A binder has to suit the surface it lands on, and one way to learn what a surface wants is to change a binder a little at a time and compare. The target here is a sensor histidine kinase from Weissella cibaria, or possibly one domain of it. Such proteins help bacteria sense a signal and relay it by phosphate transfer. Binding effects throughout are computed predictions, as are the structures; nothing here has been measured at the bench.

Target sequence: MQNLHDSVTQDLIAIKLKLELLDRQFNVPPATQQSIAALLDFTQHSVDKARQQISDMKTDVAKTSYHSVDIISDIVERFVLEYQISINTAIDDVSLSHHLGVNLSSILNELLTNVVRHANSPSAVVLFKRSAYGYDLSVIDFGVGMTVTSPKDGHYGMQGVLDRVKGLNGRITINTDANEGTTVSISLPKGVFE

The binder is a nanobody, a single antibody domain that grips mostly through its CDR loops. Residues are numbered sequentially along each chain shown.

Starting design: EVQLQESGGGLVQAGGSLRLSCAASGRTFSTGTMGWFRQAPGKEREFVAEIYWRRGRTYYADSVKGRFTISRDNAKNTVYLQMNSLKPEDTAVYYCAARDFGNFRYGYWGQGTQVTVSS

In the modelled complex, the nanobody sits across target helices and a neighbouring loop. Its CDR2 faces an acidic patch: Tyr52, Arg57 and Tyr59 rest against the target's Asp70, with a salt bridge from Arg57 and a hydrogen bond from Tyr59. Arg55 also pairs with Asp70 and touches Ser73, Arg54 lies on Leu81, and Glu50 pairs with Lys63. From CDR3, Phe101 covers Asp74 and Arg78, while Phe104 fills a pocket lined by Tyr66, Ile71, Gly101, Val102 and Ser105. Arg99 lies on Tyr66 but close to the like-charged Lys63, and Arg105 reaches Asp56 and His98. This design is the first baseline. Each round mutates the current baseline, and a variant replaces it only if its predicted binding is better.

Is Tyr59Ala likely to hurt the interaction with the target? In the baseline, Tyr59 of CDR2 lies against the target's His67 and Asp70 and hydrogen-bonds to Asp70.

Yes, the prediction is that it weakens binding, so the baseline stays. The model cannot place Ala59 reliably. Alanine has neither the ring nor the hydroxyl of tyrosine, which probably explains the loss.

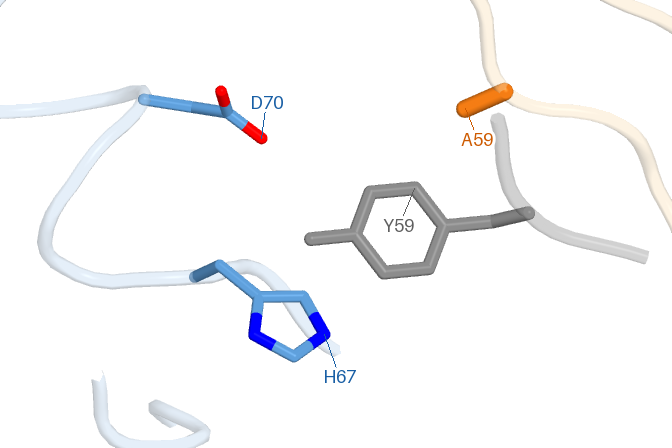
Tyr59Ala, with the old side chain in gray, the new one in orange, and the target's His67 and Asp70 in blue. Each close-up shows one of several predicted models, with close polar atoms joined by dashes; the description keeps to bonds found in a majority of the models.

Is the Phe104Leu variant predicted to bind more tightly or more loosely than the baseline? Phe104, in CDR3, packs against the target's Tyr66, Ile71, Gly101, Val102 and Ser105, and its backbone hydrogen-bonds to Tyr66.

More tightly, by prediction, and Leu104 joins the baseline. It keeps the backbone hydrogen bond and all the packing except that on Ser105, while the whole pose shifts. The contact list doesn't explain the gain; perhaps a smaller greasy side chain simply suits the pocket better.

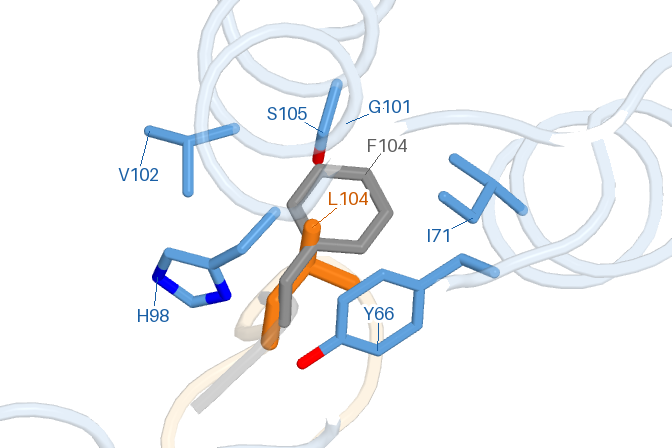
Phe104Leu beside the target's Tyr66, Ile71, His98, Gly101, Val102 and Ser105.

What happens to predicted binding if we go with Tyr52His? In the new baseline, Tyr52 of CDR2 packs on two acidic target residues, Asp70 and Asp74.

Binding is predicted to get weaker, and the baseline keeps Tyr52. His52 still touches Asp70 but loses Asp74. Elsewhere Arg57 gains a salt bridge with the target's Asp93, which evidently doesn't compensate. The smaller histidine ring may cover less of this patch.

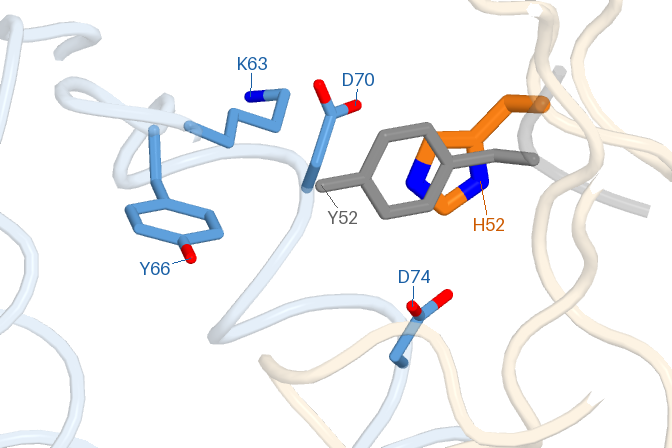
Tyr52His near the target's Lys63, Tyr66, Asp70 and Asp74.

How would you categorise Thr33Ile/Gly102Gln/Leu104Ile: affinity-enhancing, affinity-reducing or affinity-neutral? Thr33 in CDR1 grazes the target's Asp74, and Gly102 in CDR3 makes slight contact with Ile75, Ser105 and Asn109. Leu104 holds the pocket around Tyr66, Ile71, Gly101 and Val102.

Affinity-reducing, by a large predicted margin, so all three changes are dropped. None of the new residues gets a dependable position. Replacing Gly102 with the much bulkier glutamine may crowd the interface, but the round can't say which mutation does the harm.

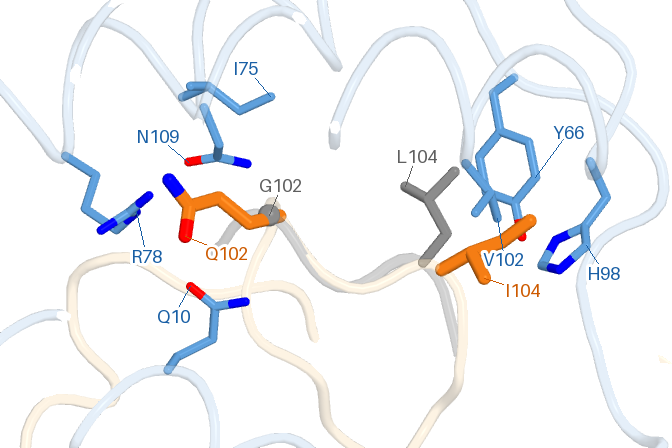
Leu104Ile and Gly102Gln, laid onto the earlier design's pose, with the target's Gln10, Tyr66, Ile75, Arg78, His98, Val102 and Asn109.

How does Tyr52Leu/Arg99Lys/Tyr106Trp compare with the baseline? Tyr52 packs on the target's Asp70 and Asp74. In CDR3, Arg99 now has no lasting contact with the target, and Tyr106 only brushes Thr59.

It probably underperforms the baseline by a wide margin, and the baseline is unchanged. The model offers no trustworthy placement for the three replacements. Leu52 lacks tyrosine's ring and hydroxyl, a plausible cost, though the other two mutations may share the blame.

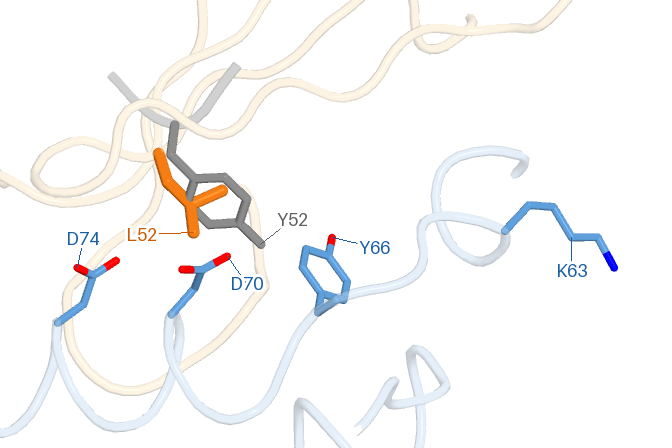
Tyr52Leu near the target's Lys63, Tyr66, Asp70 and Asp74.

Is Arg105Ala likely to hurt the interaction? Arg105, in CDR3, has only slight contact with the target's Asp6 and His98.

No, the predicted interaction stays about the same, and the baseline keeps Arg105. The pose shifts and Ala105 settles against Asp56. Arginine's long side chain was doing little here, so there was probably little to lose.

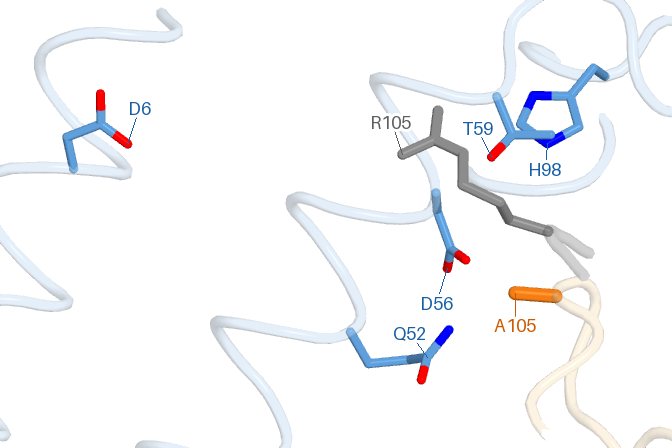
Arg105Ala near the target's Asp6, Gln52, Asp56, Thr59 and His98.

Is Asn103Ser/Tyr106Pro/Gly107Lys predicted to bind more tightly or more loosely than the baseline? All three positions are in CDR3: Asn103 packs on the target's Asp6, while Tyr106 and Gly107 make only faint contact with Thr59 and Asn3.

More loosely, the prediction says, so the baseline stands. None of the new residues holds a lasting contact, and the pose shifts, even though Arg57 gains a salt bridge with Asp93. Proline stiffens a backbone and may disturb the loop, but the three effects can't be separated.

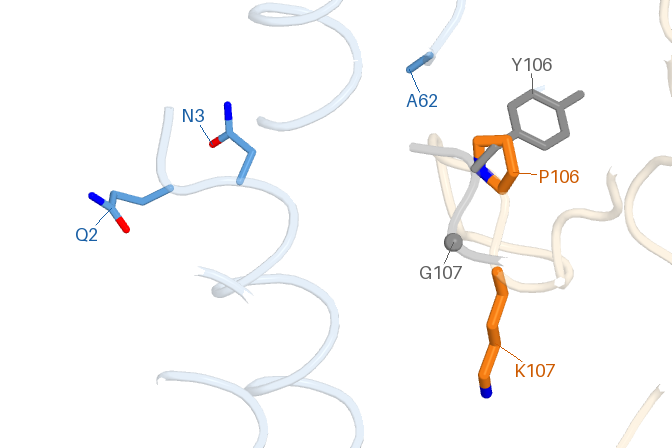
Gly107Lys and Tyr106Pro near the target's Gln2, Asn3 and Ala62.

What happens to predicted binding if we go with Arg55Gln? Arg55, in CDR2, forms a salt bridge with the target's Asp70 and packs on Ser73.

Binding is predicted to get much weaker, and Arg55 remains in the baseline. Gln55 has no position the model can vouch for. Glutamine is polar but uncharged, so it can't replace the salt bridge, which is the likely reason in this setting.

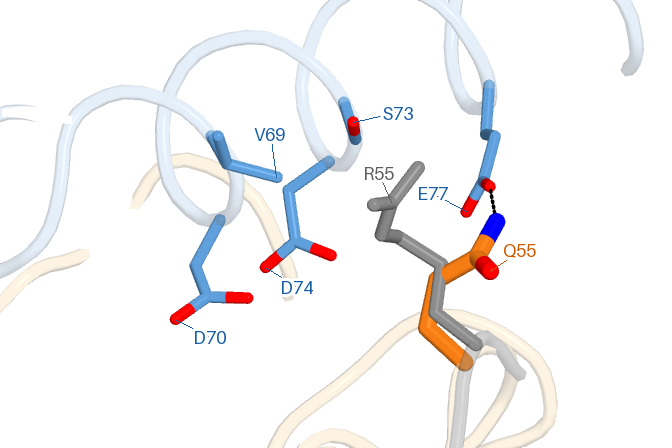
Arg55Gln near the target's Val69, Asp70, Ser73, Asp74 and Glu77.

Is Tyr52His/Arg54Val/Tyr59Lys affinity-enhancing, affinity-reducing or affinity-neutral? All three sit in CDR2. Tyr52 packs on the target's Asp70 and Asp74, Arg54 pairs with Glu77, and Tyr59 packs on His67 and Asp70 and hydrogen-bonds to Asp70.

Affinity-reducing, with a large predicted drop, and none of the three is kept. Their new positions are all uncertain. Two tyrosines go at once, and Tyr52His already looked harmful alone; how much Arg54Val adds is unknown.

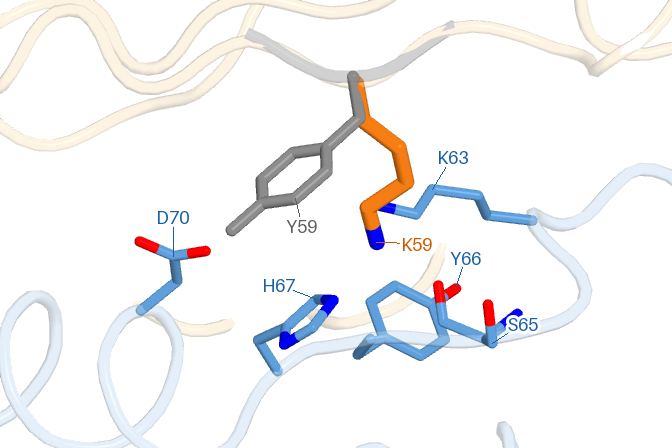
Tyr59Lys, laid onto the earlier design's pose, with the target's Lys63, Ser65, Tyr66, His67 and Asp70.

How does Arg55Tyr/Leu104Phe/Tyr108Ser measure up to the baseline? Arg55 pairs with the target's Asp70 and packs on Ser73. Leu104 fills the pocket around Tyr66, Ile71, Gly101 and Val102, and Tyr108 touches and hydrogen-bonds to Ser7.

It probably falls far short, so the baseline is untouched. No new side chain can be positioned with confidence. Tyr55 has no positive charge to offer Asp70, which may contribute, but the round also restores the starting Phe104 and removes Tyr108.

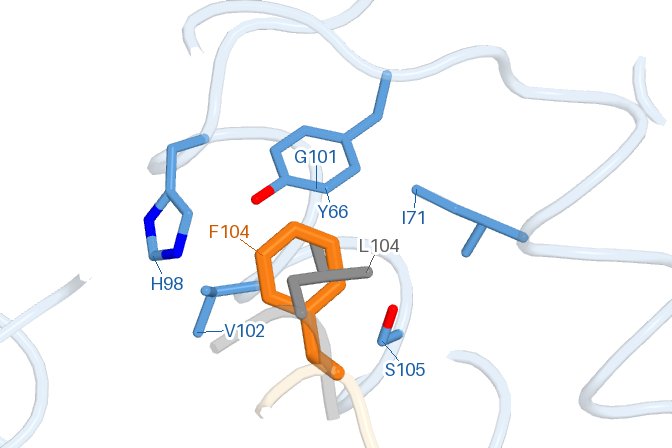
Leu104Phe beside the target's Tyr66, Ile71, His98, Gly101, Val102 and Ser105.

Is Tyr52Asp/Arg99Lys/Tyr106His likely to hurt the interaction? Tyr52 again covers the target's Asp70 and Asp74, Arg99 has no stable partner, and Tyr106 lightly touches Thr59.

Yes, it is predicted to hurt badly, and the baseline carries on as before. The model leaves all three new residues without a reliable pose. Asp52 would put a negative charge near two others, so repulsion is a likely part of the problem, though not an isolated one.

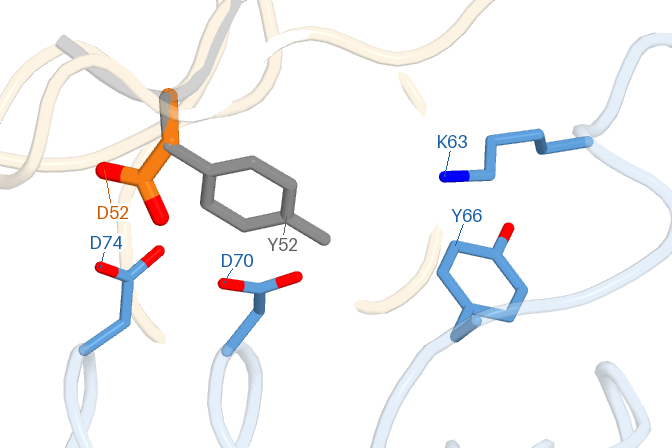
Tyr52Asp, laid onto the earlier design's pose, with the target's Lys63, Tyr66, Asp70 and Asp74.

Is Thr33Ser/Tyr59Leu/Arg99Pro predicted to bind more tightly or more loosely than the baseline? Thr33 skims the target's Asp74, Tyr59 packs on His67 and Asp70 with a hydrogen bond to Asp70, and Arg99 has no firm contact.

Much more loosely, by prediction, and the mutations are discarded. Again the model commits to no position for the new residues. Leu59 is greasy but can't make tyrosine's side-chain hydrogen bond, a likely cost alongside whatever the other two changes do.

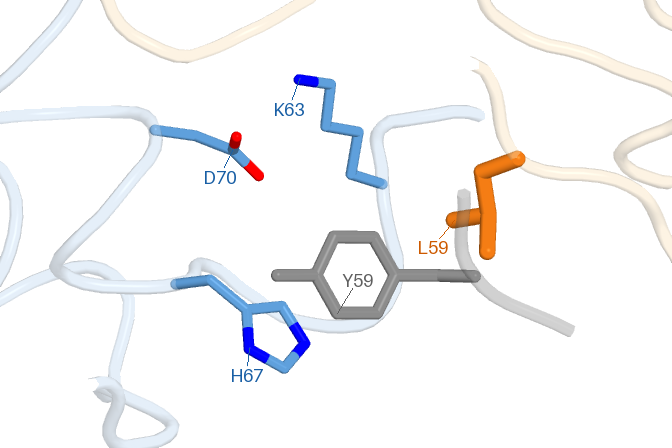
Tyr59Leu near the target's Lys63, His67 and Asp70.

What happens to predicted binding if we go with Phe101Leu? In the baseline, Phe101 of CDR3 packs on the target's Arg78.

It is predicted to improve, and Leu101 enters the baseline beside Leu104. Leu101 packs on Asp74, Glu77 and Arg78, and its backbone hydrogen-bonds to Arg78. Arg57 also gains a salt bridge with Asp93. The less bulky leucine may fit this spot better than phenylalanine.

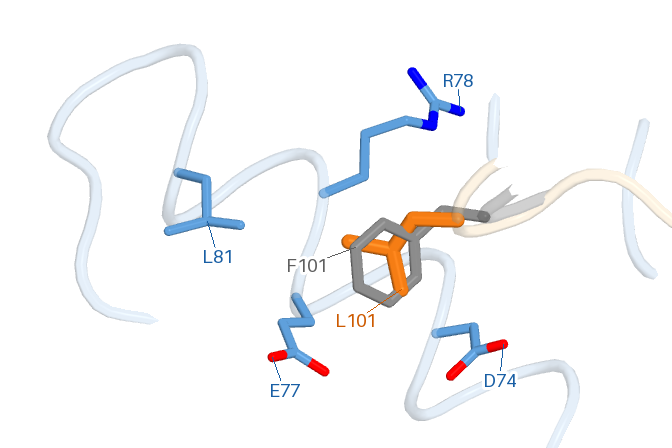
Phe101Leu near the target's Asp74, Glu77, Arg78 and Leu81.

How would you categorise Thr33Leu/Arg105Lys/Gly107Asp: affinity-enhancing, affinity-reducing or affinity-neutral? Thr33 barely meets the target's Asp74, and Arg105 and Gly107 have no lasting contact.

Affinity-reducing, the prediction says, so the baseline stays. The new residues make no firm contact either, but their surroundings rearrange. Tyr52 gains a hydrogen bond to Asp74, Arg55 pairs with Glu77, and Trp109 packs on Val61. In exchange, Tyr52 and Arg55 let go of Asp70, and Arg54 stops packing on Glu77. Losing that hold on Asp70 may be what costs.

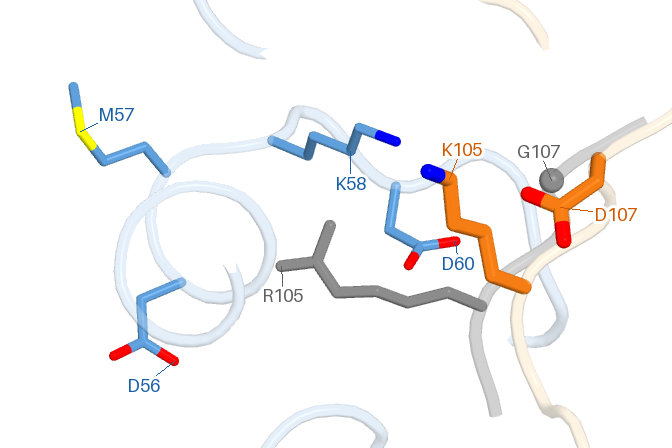
Arg105Lys and Gly107Asp near the target's Asp56, Met57, Lys58 and Asp60.

How does Leu101Gln compare with the baseline? Leu101 packs on the target's Asp74, Glu77 and Arg78, with a backbone hydrogen bond to Arg78.

It probably underperforms, and Leu101 is retained. Gln101 still packs on Asp74 and Arg78 and hydrogen-bonds to Glu77, but the backbone bond to Arg78 is gone. Gains appear elsewhere: Arg55 pairs with Glu77, Leu104's backbone bonds to Tyr66, and Trp109 packs on Val61. The contacts alone don't explain the loss; a polar side chain may pay more than leucine to leave water.

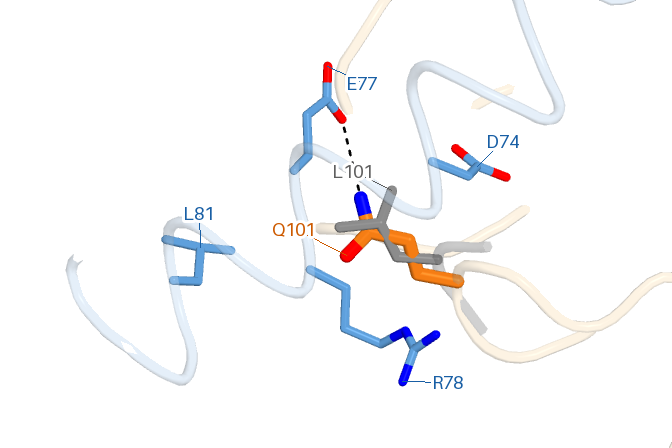
Leu101Gln near the target's Asp74, Glu77, Arg78 and Leu81.

Is Arg55Met likely to hurt the interaction? Arg55 now forms salt bridges with the target's Asp70 and Asp74, hydrogen-bonds to the backbone of Asp70, and packs on Ser73.

Yes, it is predicted to weaken binding, so Arg55 stays. Met55 makes only light contact with Val69, Asp70 and Ser73. It is long but uncharged, so the lost charge pairing is the likely reason, at least with the rest of the baseline unchanged.

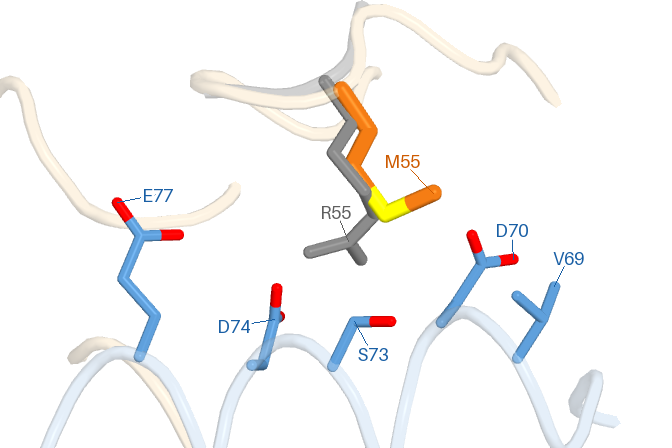
Arg55Met near the target's Val69, Asp70, Ser73, Asp74 and Glu77.

Is Arg55Gly predicted to bind more tightly or more loosely than the baseline? The same arginine is at stake, with its salt bridges to the target's Asp70 and Asp74, its bond to the Asp70 backbone and its packing on Ser73.

Much more loosely, by prediction, and the baseline holds. Gly55 has no lasting contact with the target. With no side chain, glycine gives up both the charge and the packing, which probably accounts for the large drop.

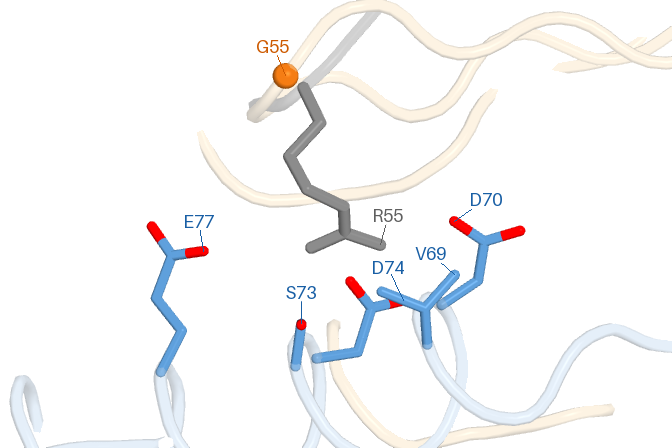
Arg55Gly near the target's Val69, Asp70, Ser73, Asp74 and Glu77.

What happens to predicted binding if we go with Arg54Leu/Arg55Leu/Arg105His? Arg54 packs on and pairs with the target's Glu77, Arg55 has the Asp70, Asp74 and Ser73 contacts just described, and Arg105 has no steady partner.

Binding is predicted to improve, and all three mutations enter the baseline. Leu54 packs on Ser73 and Glu77, Leu55 on Val69, and His105 on Gln2. Greasy contact, such as Leu55 on Val69, may repay the lost salt bridges, but the three changes came together and none can claim the credit.

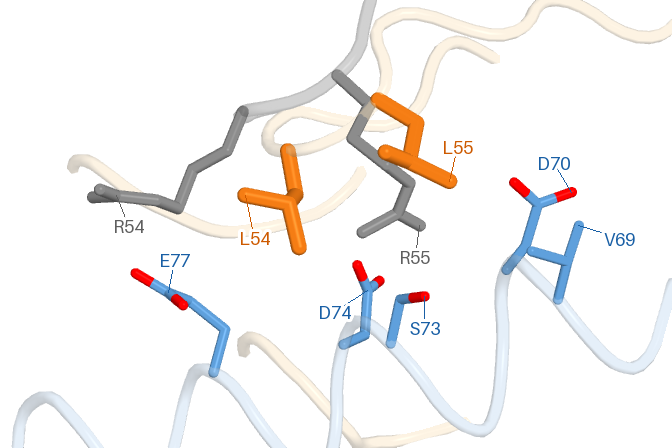
Arg55Leu and Arg54Leu near the target's Val69, Asp70, Ser73, Asp74 and Glu77.

That variant is the best design overall, with predicted binding far better than that of the starting one. It differs from the start by Arg54Leu, Arg55Leu, Phe101Leu, Phe104Leu and Arg105His.

Best design: EVQLQESGGGLVQAGGSLRLSCAASGRTFSTGTMGWFRQAPGKEREFVAEIYWLLGRTYYADSVKGRFTISRDNAKNTVYLQMNSLKPEDTAVYYCAARDLGNLHYGYWGQGTQVTVSS

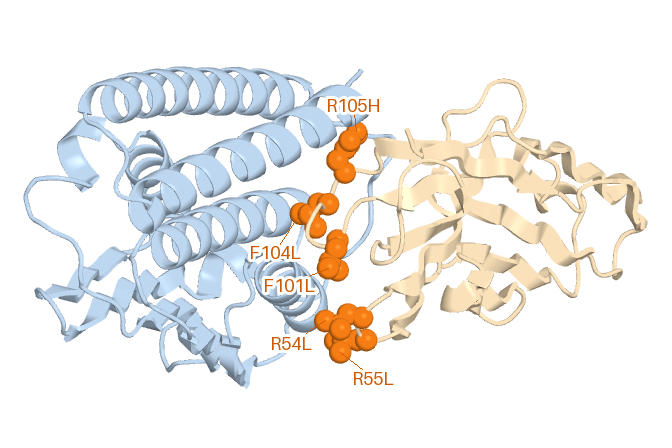
The whole complex, with the target in pale blue, the binder in pale orange, and the side chains that differ from the start as orange spheres.

So what does this target want from a binder? The predictions favor tyrosines at positions 52 and 59, lying over Asp70 and its neighbours. Tyr52His and Tyr59Ala each weaken the predicted binding alone, and every combination that replaces either tyrosine is predicted to do worse too. Arg57 was never mutated, but its salt bridges with Asp70 and Asp93 in the best model make it a sensible residue to keep.

In CDR3, the predictions favor leucine at 101 and 104. Both replaced phenylalanine to advantage in single mutations, and polar glutamine at 101 was a step back. Isoleucine at 104 appeared only in a losing trio, so the case against it is open.

Position 55 depends on its surroundings. With Arg54 in place, swapping Arg55 alone for glutamine, methionine or glycine is predicted to hurt, yet leucine at both 54 and 55, together with His105, is predicted to help. It seems wiser to treat 54 and 55 as a pair than to trade away Arg55 by itself. Position 105 looks tolerant, since alanine there changed little.

What the predictions advise against is the loss of either key tyrosine, a polar side chain at 101 and, less certainly because it was tried only in combination, a negative charge facing Asp70 and Asp74. Changes at 33, 99, 102, 103, 106, 107 and 108 came only within losing combinations, so caution is reasonable there, but no verdict on any one of them is.